Designing a minibinder against a DUF2185 domain-containing protein

The binder covered a surface of the target where exposed strands offer backbone hydrogen bonds and hydrophobic side chains, bordered by an acidic loop and short helices. The target is a DUF2185 domain-containing protein from the Terrabacteria group, possibly a single domain of it. All structures and binding outcomes described here were computed, and none was measured.

Target sequence: MEINKEWKFNDVENTAVFTTMQVINEDMPILYVSHDEEDGAWQFHHGENINIEDAMIVSLAHMVYLDGTLTQLVDLPLGWIATRKSINDSWKKERK

Starting binder, 64 residues: MRERRRRRQTDIVNGVIVAEEDLLMSERTLARFAEILERRFENVVIEDGKLVASDDDNRVVIER

Co-folded model of the target and the binder:
Amino acid sequence: MEINKEWKFNDVENTAVFTTMQVINEDMPILYVSHDEEDGAWQFHHGENINIEDAMIVSLAHMVYLDGTLTQLVDLPLGWIATRKSINDSWKKERK
Amino acid sequence: MRERRRRRQTDIVNGVIVAEEDLLMSERTLARFAEILERRFENVVIEDGKLVASDDDNRVVIER
Repeated sequence: MEINKEWKFNDVENTAVFTTMQVINEDMPILYVSHDEEDGAWQFHHGENINIEDAMIVSLAHMVYLDGTLTQLVDLPLGWIATRKSINDSWKKERK
Repeated sequence: MRERRRRRQTDIVNGVIVAEEDLLMSERTLARFAEILERRFENVVIEDGKLVASDDDNRVVIER
């Protein structure tokens, strides 16, 4: 039984994106996503007090592999964020 | 081995994925990525439009 997933983001799979050591090394859930207006960057993290010392650079595909619900955000506009209270809750999208 | 690691653990060194395809960045994000890399690697330079970070053990490249 194989999982067949189509790439849904406009950004290519190897696009460099921001995340945090908390998400990658500590398996904390992705609860906050931003699509930054300033430079078009994507950020994925647990939310709250993010320090640059904890920042990690990974591919967009890596983040989608970790959490497929991120594909619900392919239409998140520049300057918007998406948040949720847990991995089981729906994304709430809003302008930052 | 790497395929099995894709789910939870990849070859991530100093906060950057290693041994995958070179990552792509926009010119606008270069300064942000460079700032992160300079905190983690001994050498960070721009060569032929590529951001290249290295130290004794590691080398990563992010392309435009």

In the starting model, the binder's second strand made backbone hydrogen bonds with target Asn14, Ala16 and Ile57. Its helix lay across target Phe18, Ala55 and Ile57, with arginines reaching target Asp36, Asp39 and Glu53. Each trial altered the best design so far, called the parent sequence, and all substitutions refer to the binder.

1. The first trial combined R7K/R8W/E20K/E21L. Arg7 and Arg8, in the first strand, had no steady target contact, while Glu20 and Glu21, in the second, grazed target Ser59 and Asn14, respectively. Predicted affinity fell, and the starting sequence was kept. The variant could not be placed confidently on the target. Removing two negative charges or adding large hydrophobic groups may have disturbed the strands, but no single substitution can be blamed.

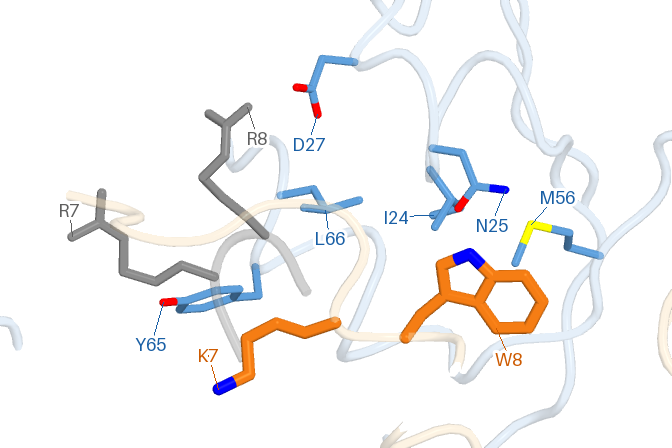
R8W and R7K laid onto the parent pose near target Ile24, Asn25, Asp27 and Tyr65, with old side chains gray, new ones orange and target residues blue. Each close-up shows one of several predicted models, with close polar atoms joined by dashes; the text goes by what most predictions agree on, which may be fewer bonds.

2. I17V shortened a second-strand residue that packed against target Val58 and His62 and made a backbone hydrogen bond with target Ile57. Predicted affinity held steady, and the parent sequence was retained. Val17 only brushed Ile57, which suggests that the isoleucine's contacts had contributed little.

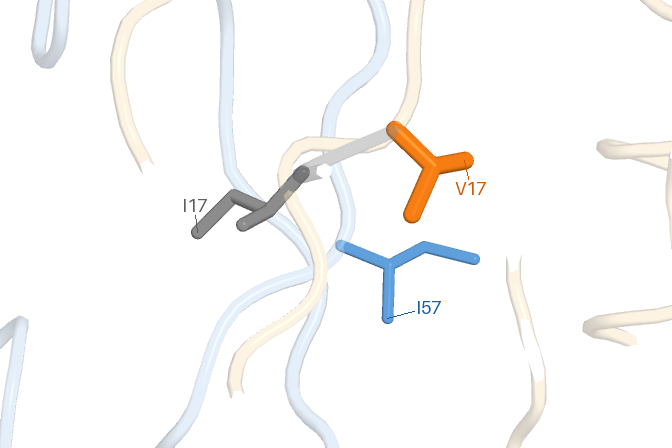
I17V beside target Ile57, with the old binder laid onto the new pose.

3. R2N replaced a loop arginine near the N terminus that had no lasting contact with the target. There was no appreciable change in predicted affinity, and the substitution was set aside. Asn2 also stayed clear of the target, so the charge here appeared dispensable.

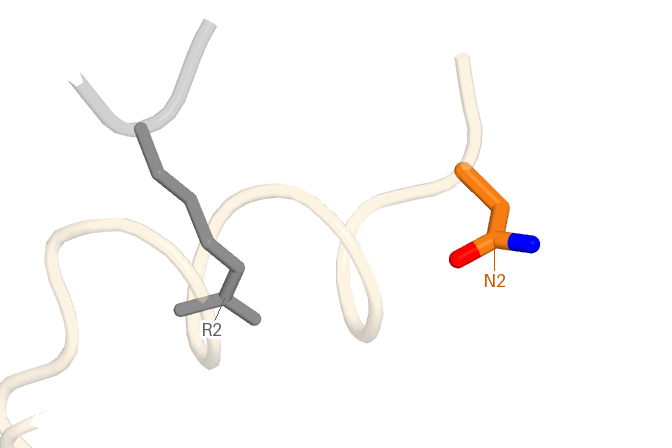
R2N, with the old binder laid onto the new pose and no target residue close enough to draw.

4. I62F put an aromatic ring in the last strand, where Ile62 packed against target Ile57. The variant matched the parent sequence in predicted affinity and was not adopted. Phe62 still met Ile57. Binder Ile17 gained contact with target Ile24, and binder Met25 with target Ala16, while binder Thr29 left target Asp39 and Ala41. The larger group seemed to redistribute packing without improving it.

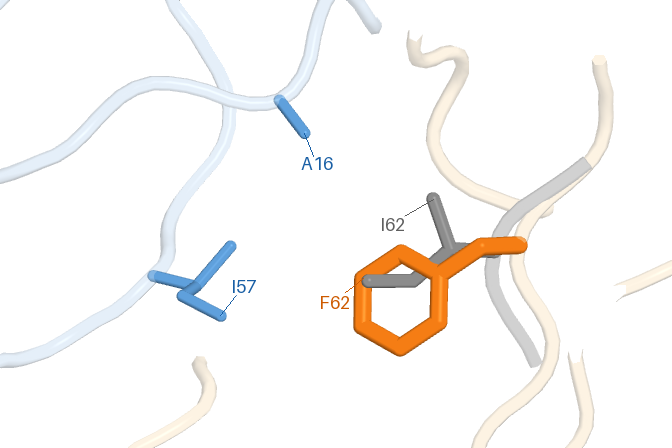
I62F with target Ala16 and Ile57.

5. R6W/R7Q/R8E/F33Y changed both the first strand and the helix. Arg6 rested on target Tyr65, Arg7 and Arg8 had no steady partners, and Phe33 packed on target Ala16 and Ile57. A large predicted loss followed, and the set was discarded. No reliable complex emerged. A tyrosine hydroxyl could be costly to bury against these nonpolar residues, although the loss of three arginines might also have been responsible.

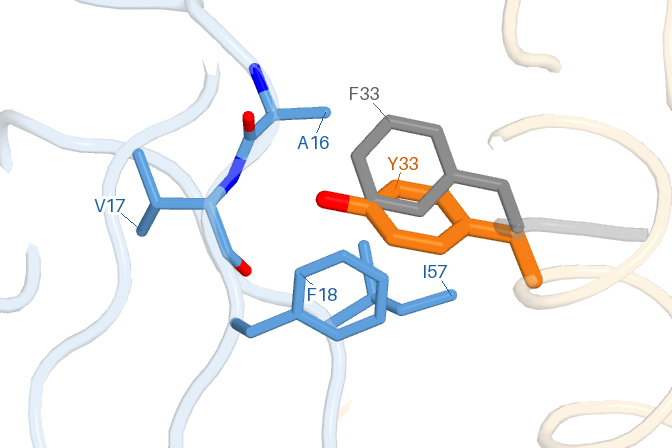
F33Y with target Ala16, Val17, Phe18 and Ile57.

6. T10S removed a methyl group from a first-strand residue that lay against target His62. Predicted affinity was essentially unchanged, so Thr10 stayed. Ser10 made only glancing contact with the histidine, implying that this packing mattered little.

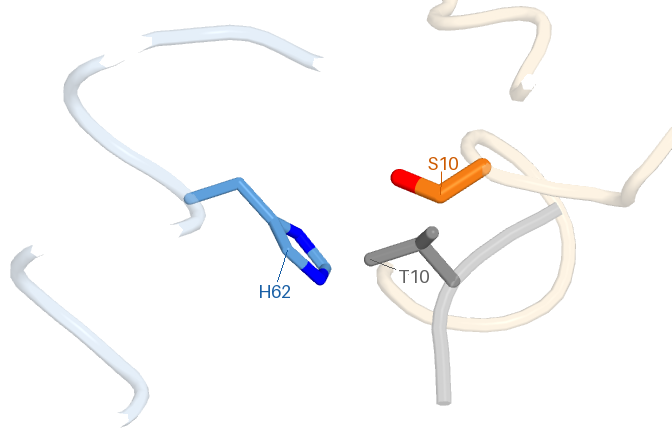
T10S beside target His62.

7. In R2N/R4L/V13R/R39Y, the loop residues Arg2 and Arg4 and the first-strand residue Val13 had no steady target contacts. Arg39, in the helix, packed on target Ile52 and formed a salt bridge with target Glu53. Predicted affinity rose sharply, and this variant became the parent sequence. Tyr39 packed on both Ile52 and Glu53, while the other new residues stayed off the target. The binder also shifted: its Met25 settled on target Ala16 and Ile57, and its Thr29 on target Phe18. Binder Ile12 left target Met56, Ile17 left target Val58, and Gly15 lost its backbone bond to target Ile57. A ring may suit Ile52 and the aliphatic part of Glu53, but R39Y was never tested alone. Only R2N had been, with no evident effect.

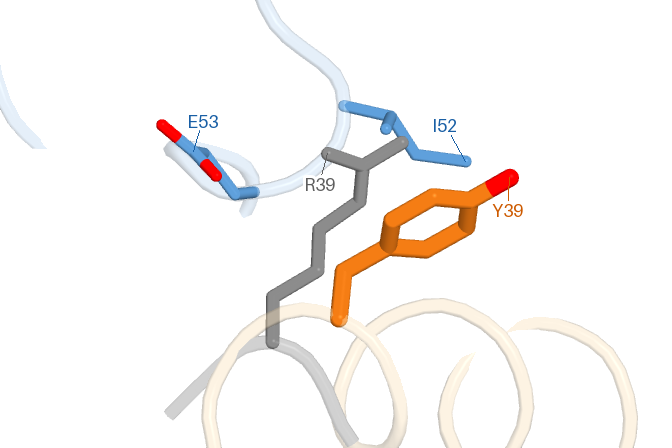
R39Y with target Ile52 and Glu53, the old binder laid onto the new pose.

8. L24Q introduced a polar side chain into the second strand, where Leu24 packed on target Asn14 and made backbone hydrogen bonds with Asn14 and Ala16. The predicted loss was large, and leucine was kept. Gln24 preserved those contacts, but the pose moved. Binder Met25 came off target Ala16 and Ile57, and binder Thr29 off target Phe18. New contacts from binder Ile12 to target Met56, and from Ser26 and Thr29 to target Asp39, evidently did not compensate. Leucine may help hold the binder where its neighbors pack well.

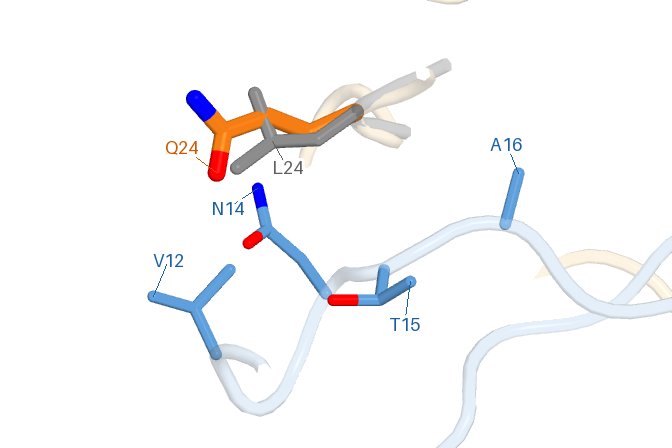
L24Q with target Val12, Asn14, Thr15 and Ala16.

9. S26H enlarged a residue in the loop before the helix, where serine lightly touched target Asp39. Predicted affinity dropped steeply, leaving the parent sequence in place. The model gave no dependable pose. So faint a contact does not explain the loss, but the ring may have crowded the acidic loop, or serine may help start the helix.

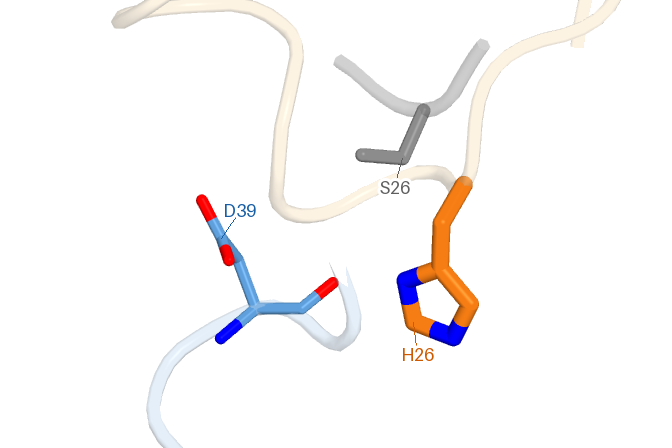
S26H beside target Asp39.

10. M25W exchanged a flexible second-strand side chain, packed on target Ala16 and Ile57, for a rigid indole. It brought a large predicted loss and was rejected. The binder no longer had a well-defined position. The space between the proteins probably accommodates a slender hydrophobic chain more readily than a broad ring system.

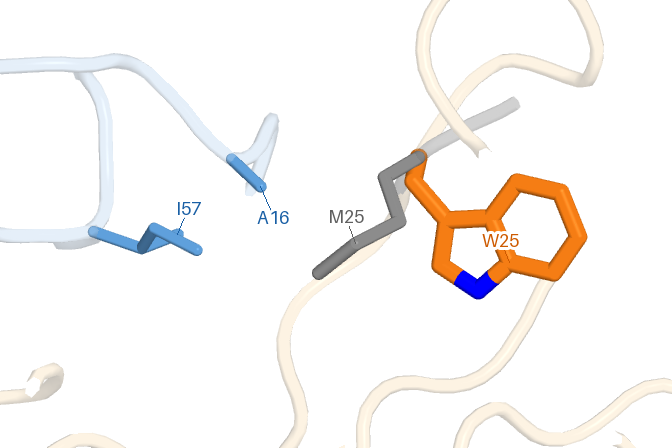
M25W with target Ala16 and Ile57.

11. L24P altered the leucine that packed on target Asn14 and whose backbone paired with Asn14 and Ala16. Predicted affinity fell far below that of the parent sequence, which was retained. No confident complex was obtained. Proline lacks an amide hydrogen and restricts the backbone, so it probably disrupted strand pairing as well as removing the leucine side chain.

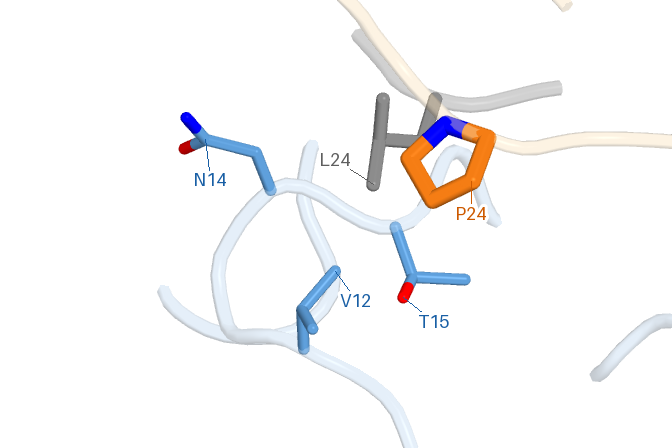
L24P with target Val12, Asn14 and Thr15.

12. R64L replaced the C-terminal arginine, which had no steady target partner. Predicted affinity stayed level, and the substitution was not carried forward. Leu64 made no stable contact either. Binder Gln9 gained a hydrogen bond to the backbone of target Ile57, while binder Arg40 lost one to that of target Glu53, with no apparent net effect.

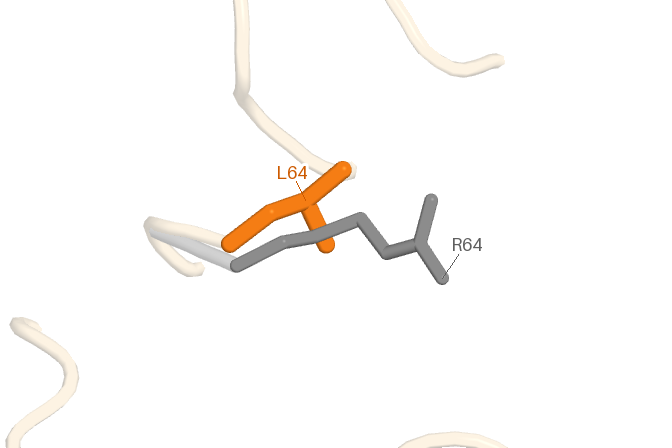
R64L, with no target residue close enough to draw.

13. D22V/R32Y/F33I/I36L changed Asp22, a second-strand residue that skimmed target Asn14, and three helix residues. Arg32 lay on target Phe18 and formed salt bridges with target Asp36, Glu38 and Asp39. Phe33 packed on target Phe18, Met56 and Ile57, and Ile36 on target Phe18, Ile52 and Ala55. The result was a large predicted loss, and the set was dropped. The pose became uncertain. Tyrosine cannot form salt bridges, and isoleucine covers less surface than phenylalanine, but these possible causes were not separated.

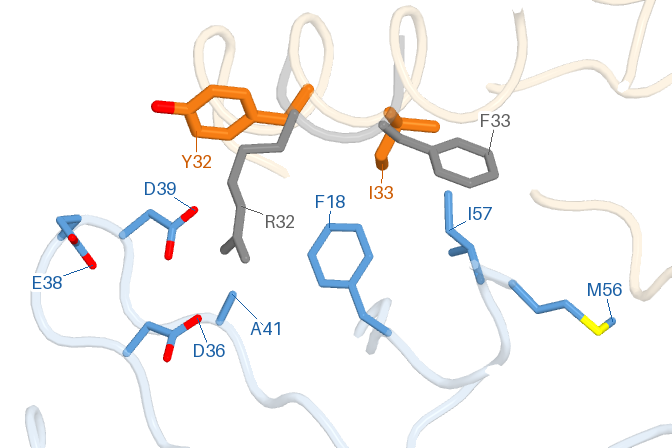
R32Y and F33I with target Phe18, Asp36, Glu38, Asp39, Met56 and Ile57.

14. Q9I/E21D/M25K/R40E involved three strand positions and one in the helix. Gln9 and Glu21 grazed target Ile57 and Ser59, respectively, and Met25 packed on target Ala16 and Ile57. Arg40 lay on target Met21 and hydrogen-bonded to the backbone of target Glu53 and Ala55. Predicted affinity fell heavily, and the parent sequence stood. No convincing pose was found. Lys25 would bring a charge into a nonpolar site, and Glu40 could not donate arginine's hydrogen bonds, so either might have contributed.

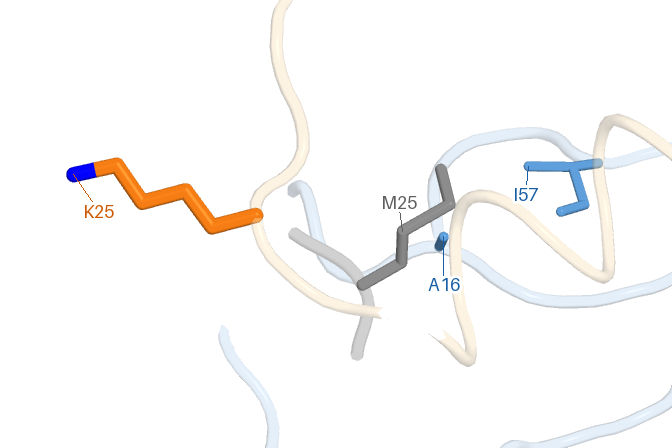
M25K laid onto the parent pose, with target Ala16 and Ile57.

15. V16R placed a charged side chain in the second strand. Val16 had touched target Ile57 at the start but now had no steady contact. A clear predicted gain made this the new parent sequence. Arg16 did not engage the target either. Binder Gln9 gained a hydrogen bond to the backbone of target Ile57, and binder Arg40 lost its bond to that of target Glu53. The same exchange brought no benefit in trial 12, so the contacts do not explain the gain. Longer-range attraction to the acidic target is one possibility.

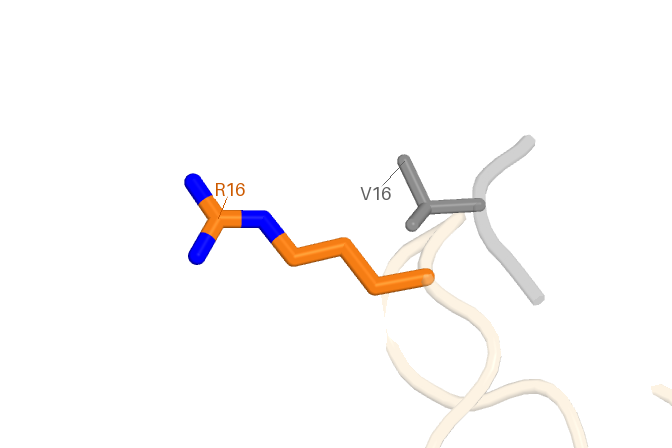
V16R, with no target residue close enough to draw.

16. L24Q was tried in this new background, where Leu24 packed on target Val12 as well as Asn14 and kept its backbone bonds to Asn14 and Ala16. Predicted affinity fell sharply, and Leu24 remained. This time the binder could not be positioned with confidence. Since glutamine can make the same backbone bonds, the two L24Q results suggest that the hydrophobic side chain itself mattered.

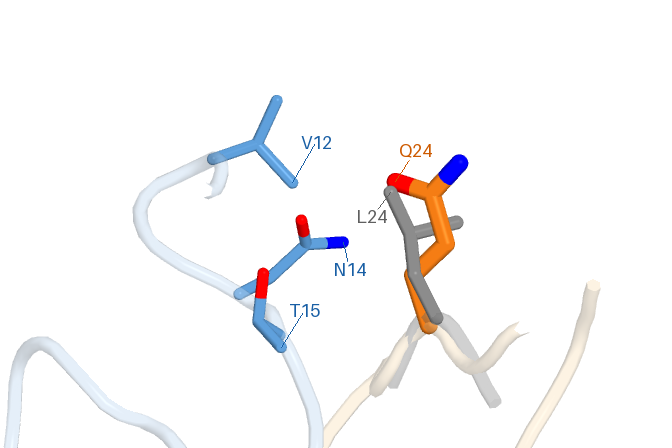
L24Q with target Val12, Asn14 and Thr15.

17. T29V swapped a hydroxyl for a methyl group in the helix, where Thr29 packed on target Phe18 and hydrogen-bonded to target Asp39. Neither a predicted gain nor a loss resulted, and threonine was kept. Val29 packed on both residues, while binder Met25 lost contact with target Ile57 and binder Arg32 lost its packing on Asp39. The shape of this side chain may count for more than its hydrogen bond.

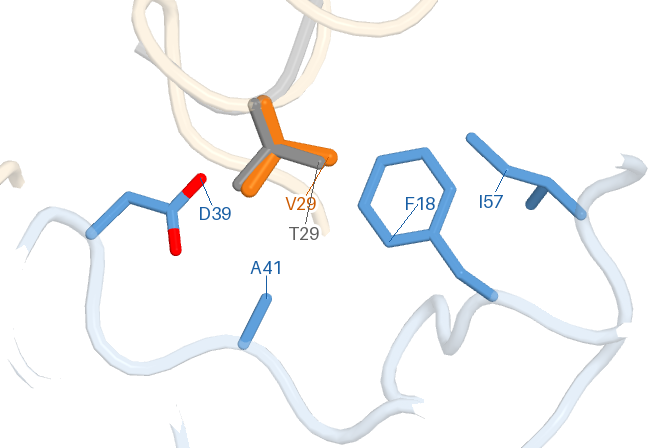
T29V with target Phe18, Asp39, Ala41 and Ile57.

18. R28I/R32V/Y39F/R40Y made the helix more hydrophobic. Arg28 hydrogen-bonded to the backbone of target Glu38 and lay against target Asp39, and Arg32 rested on target Phe18 while forming salt bridges with Asp36, Glu38 and Asp39. Tyr39 packed on target Ile52, and Arg40 on target Met21 and Glu53. The variant showed a large predicted loss and was discarded. It had no trustworthy pose. Stripping positive charge from opposite the acidic loop is a plausible cause, although no substitution was isolated.

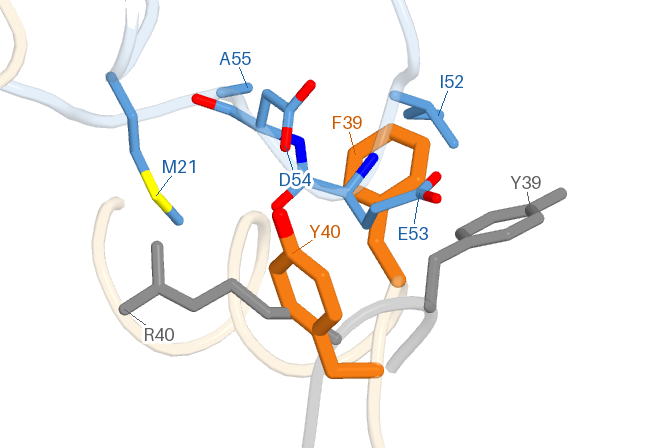
R40Y and Y39F laid onto the parent pose, with target Met21, Ile52, Glu53, Asp54 and Ala55.

19. I36M gave a longer, unbranched side chain to a helix position that packed on target Phe18 and Ile52. Predicted affinity rose clearly, and the substitution was adopted. Met36 kept both contacts and also reached target Ala55. Binder Phe33 gained packing on Ala55 too, and binder Glu21 formed a hydrogen bond with target Ser59. Methionine's flexibility probably let the helix fit more closely over this hydrophobic patch.

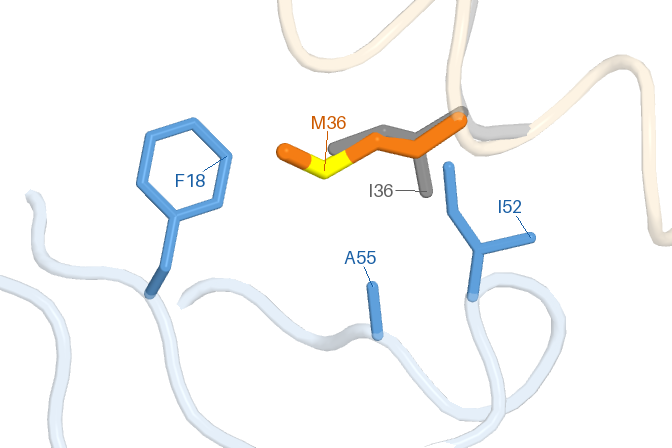
I36M with target Phe18, Ile52 and Ala55.

The best design overall was that of trial 19, carrying R2N/R4L/V13R/V16R/I36M/R39Y. Its predicted affinity was far above that of the starting binder, and its interface was modelled with confidence.

Final binder: MNELRRRRQTDIRNGRIVAEEDLLMSERTLARFAEMLEYRFENVVIEDGKLVASDDDNRVVIER

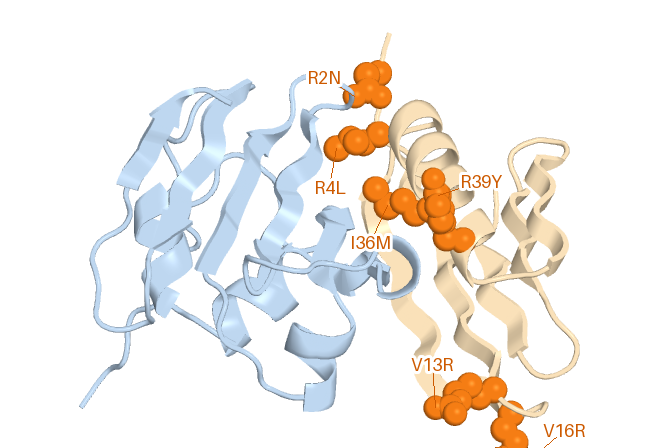
The final complex, with the target pale blue, the binder pale orange and side chains that differ from the start shown as orange spheres.

For this target, the predictions favor a binder that pairs a strand with target Asn14 and Ala16 and covers the hydrophobic surface of Ala16, Phe18, Ile52, Ala55 and Ile57. Single substitutions gave the firmest evidence, supporting leucine at binder position 24, a slender hydrophobic chain at 25, a small residue such as serine at 26 and methionine at 36. Position 29 accepted either threonine or valine, and arginine at 16 helped without a direct contact.

Contacts and combined substitutions suggest, less firmly, phenylalanine at 33, tyrosine at 39 against target Ile52 and Glu53, arginines at 28 and 32 facing the target's acidic Asp36, Glu38 and Asp39, and arginine at 40 beside target Met21 and Glu53. The predictions disfavor glutamine or proline at 24 and bulky rings at 25 or 26, and they caution against burying a charge at 25 or removing the helix's arginines.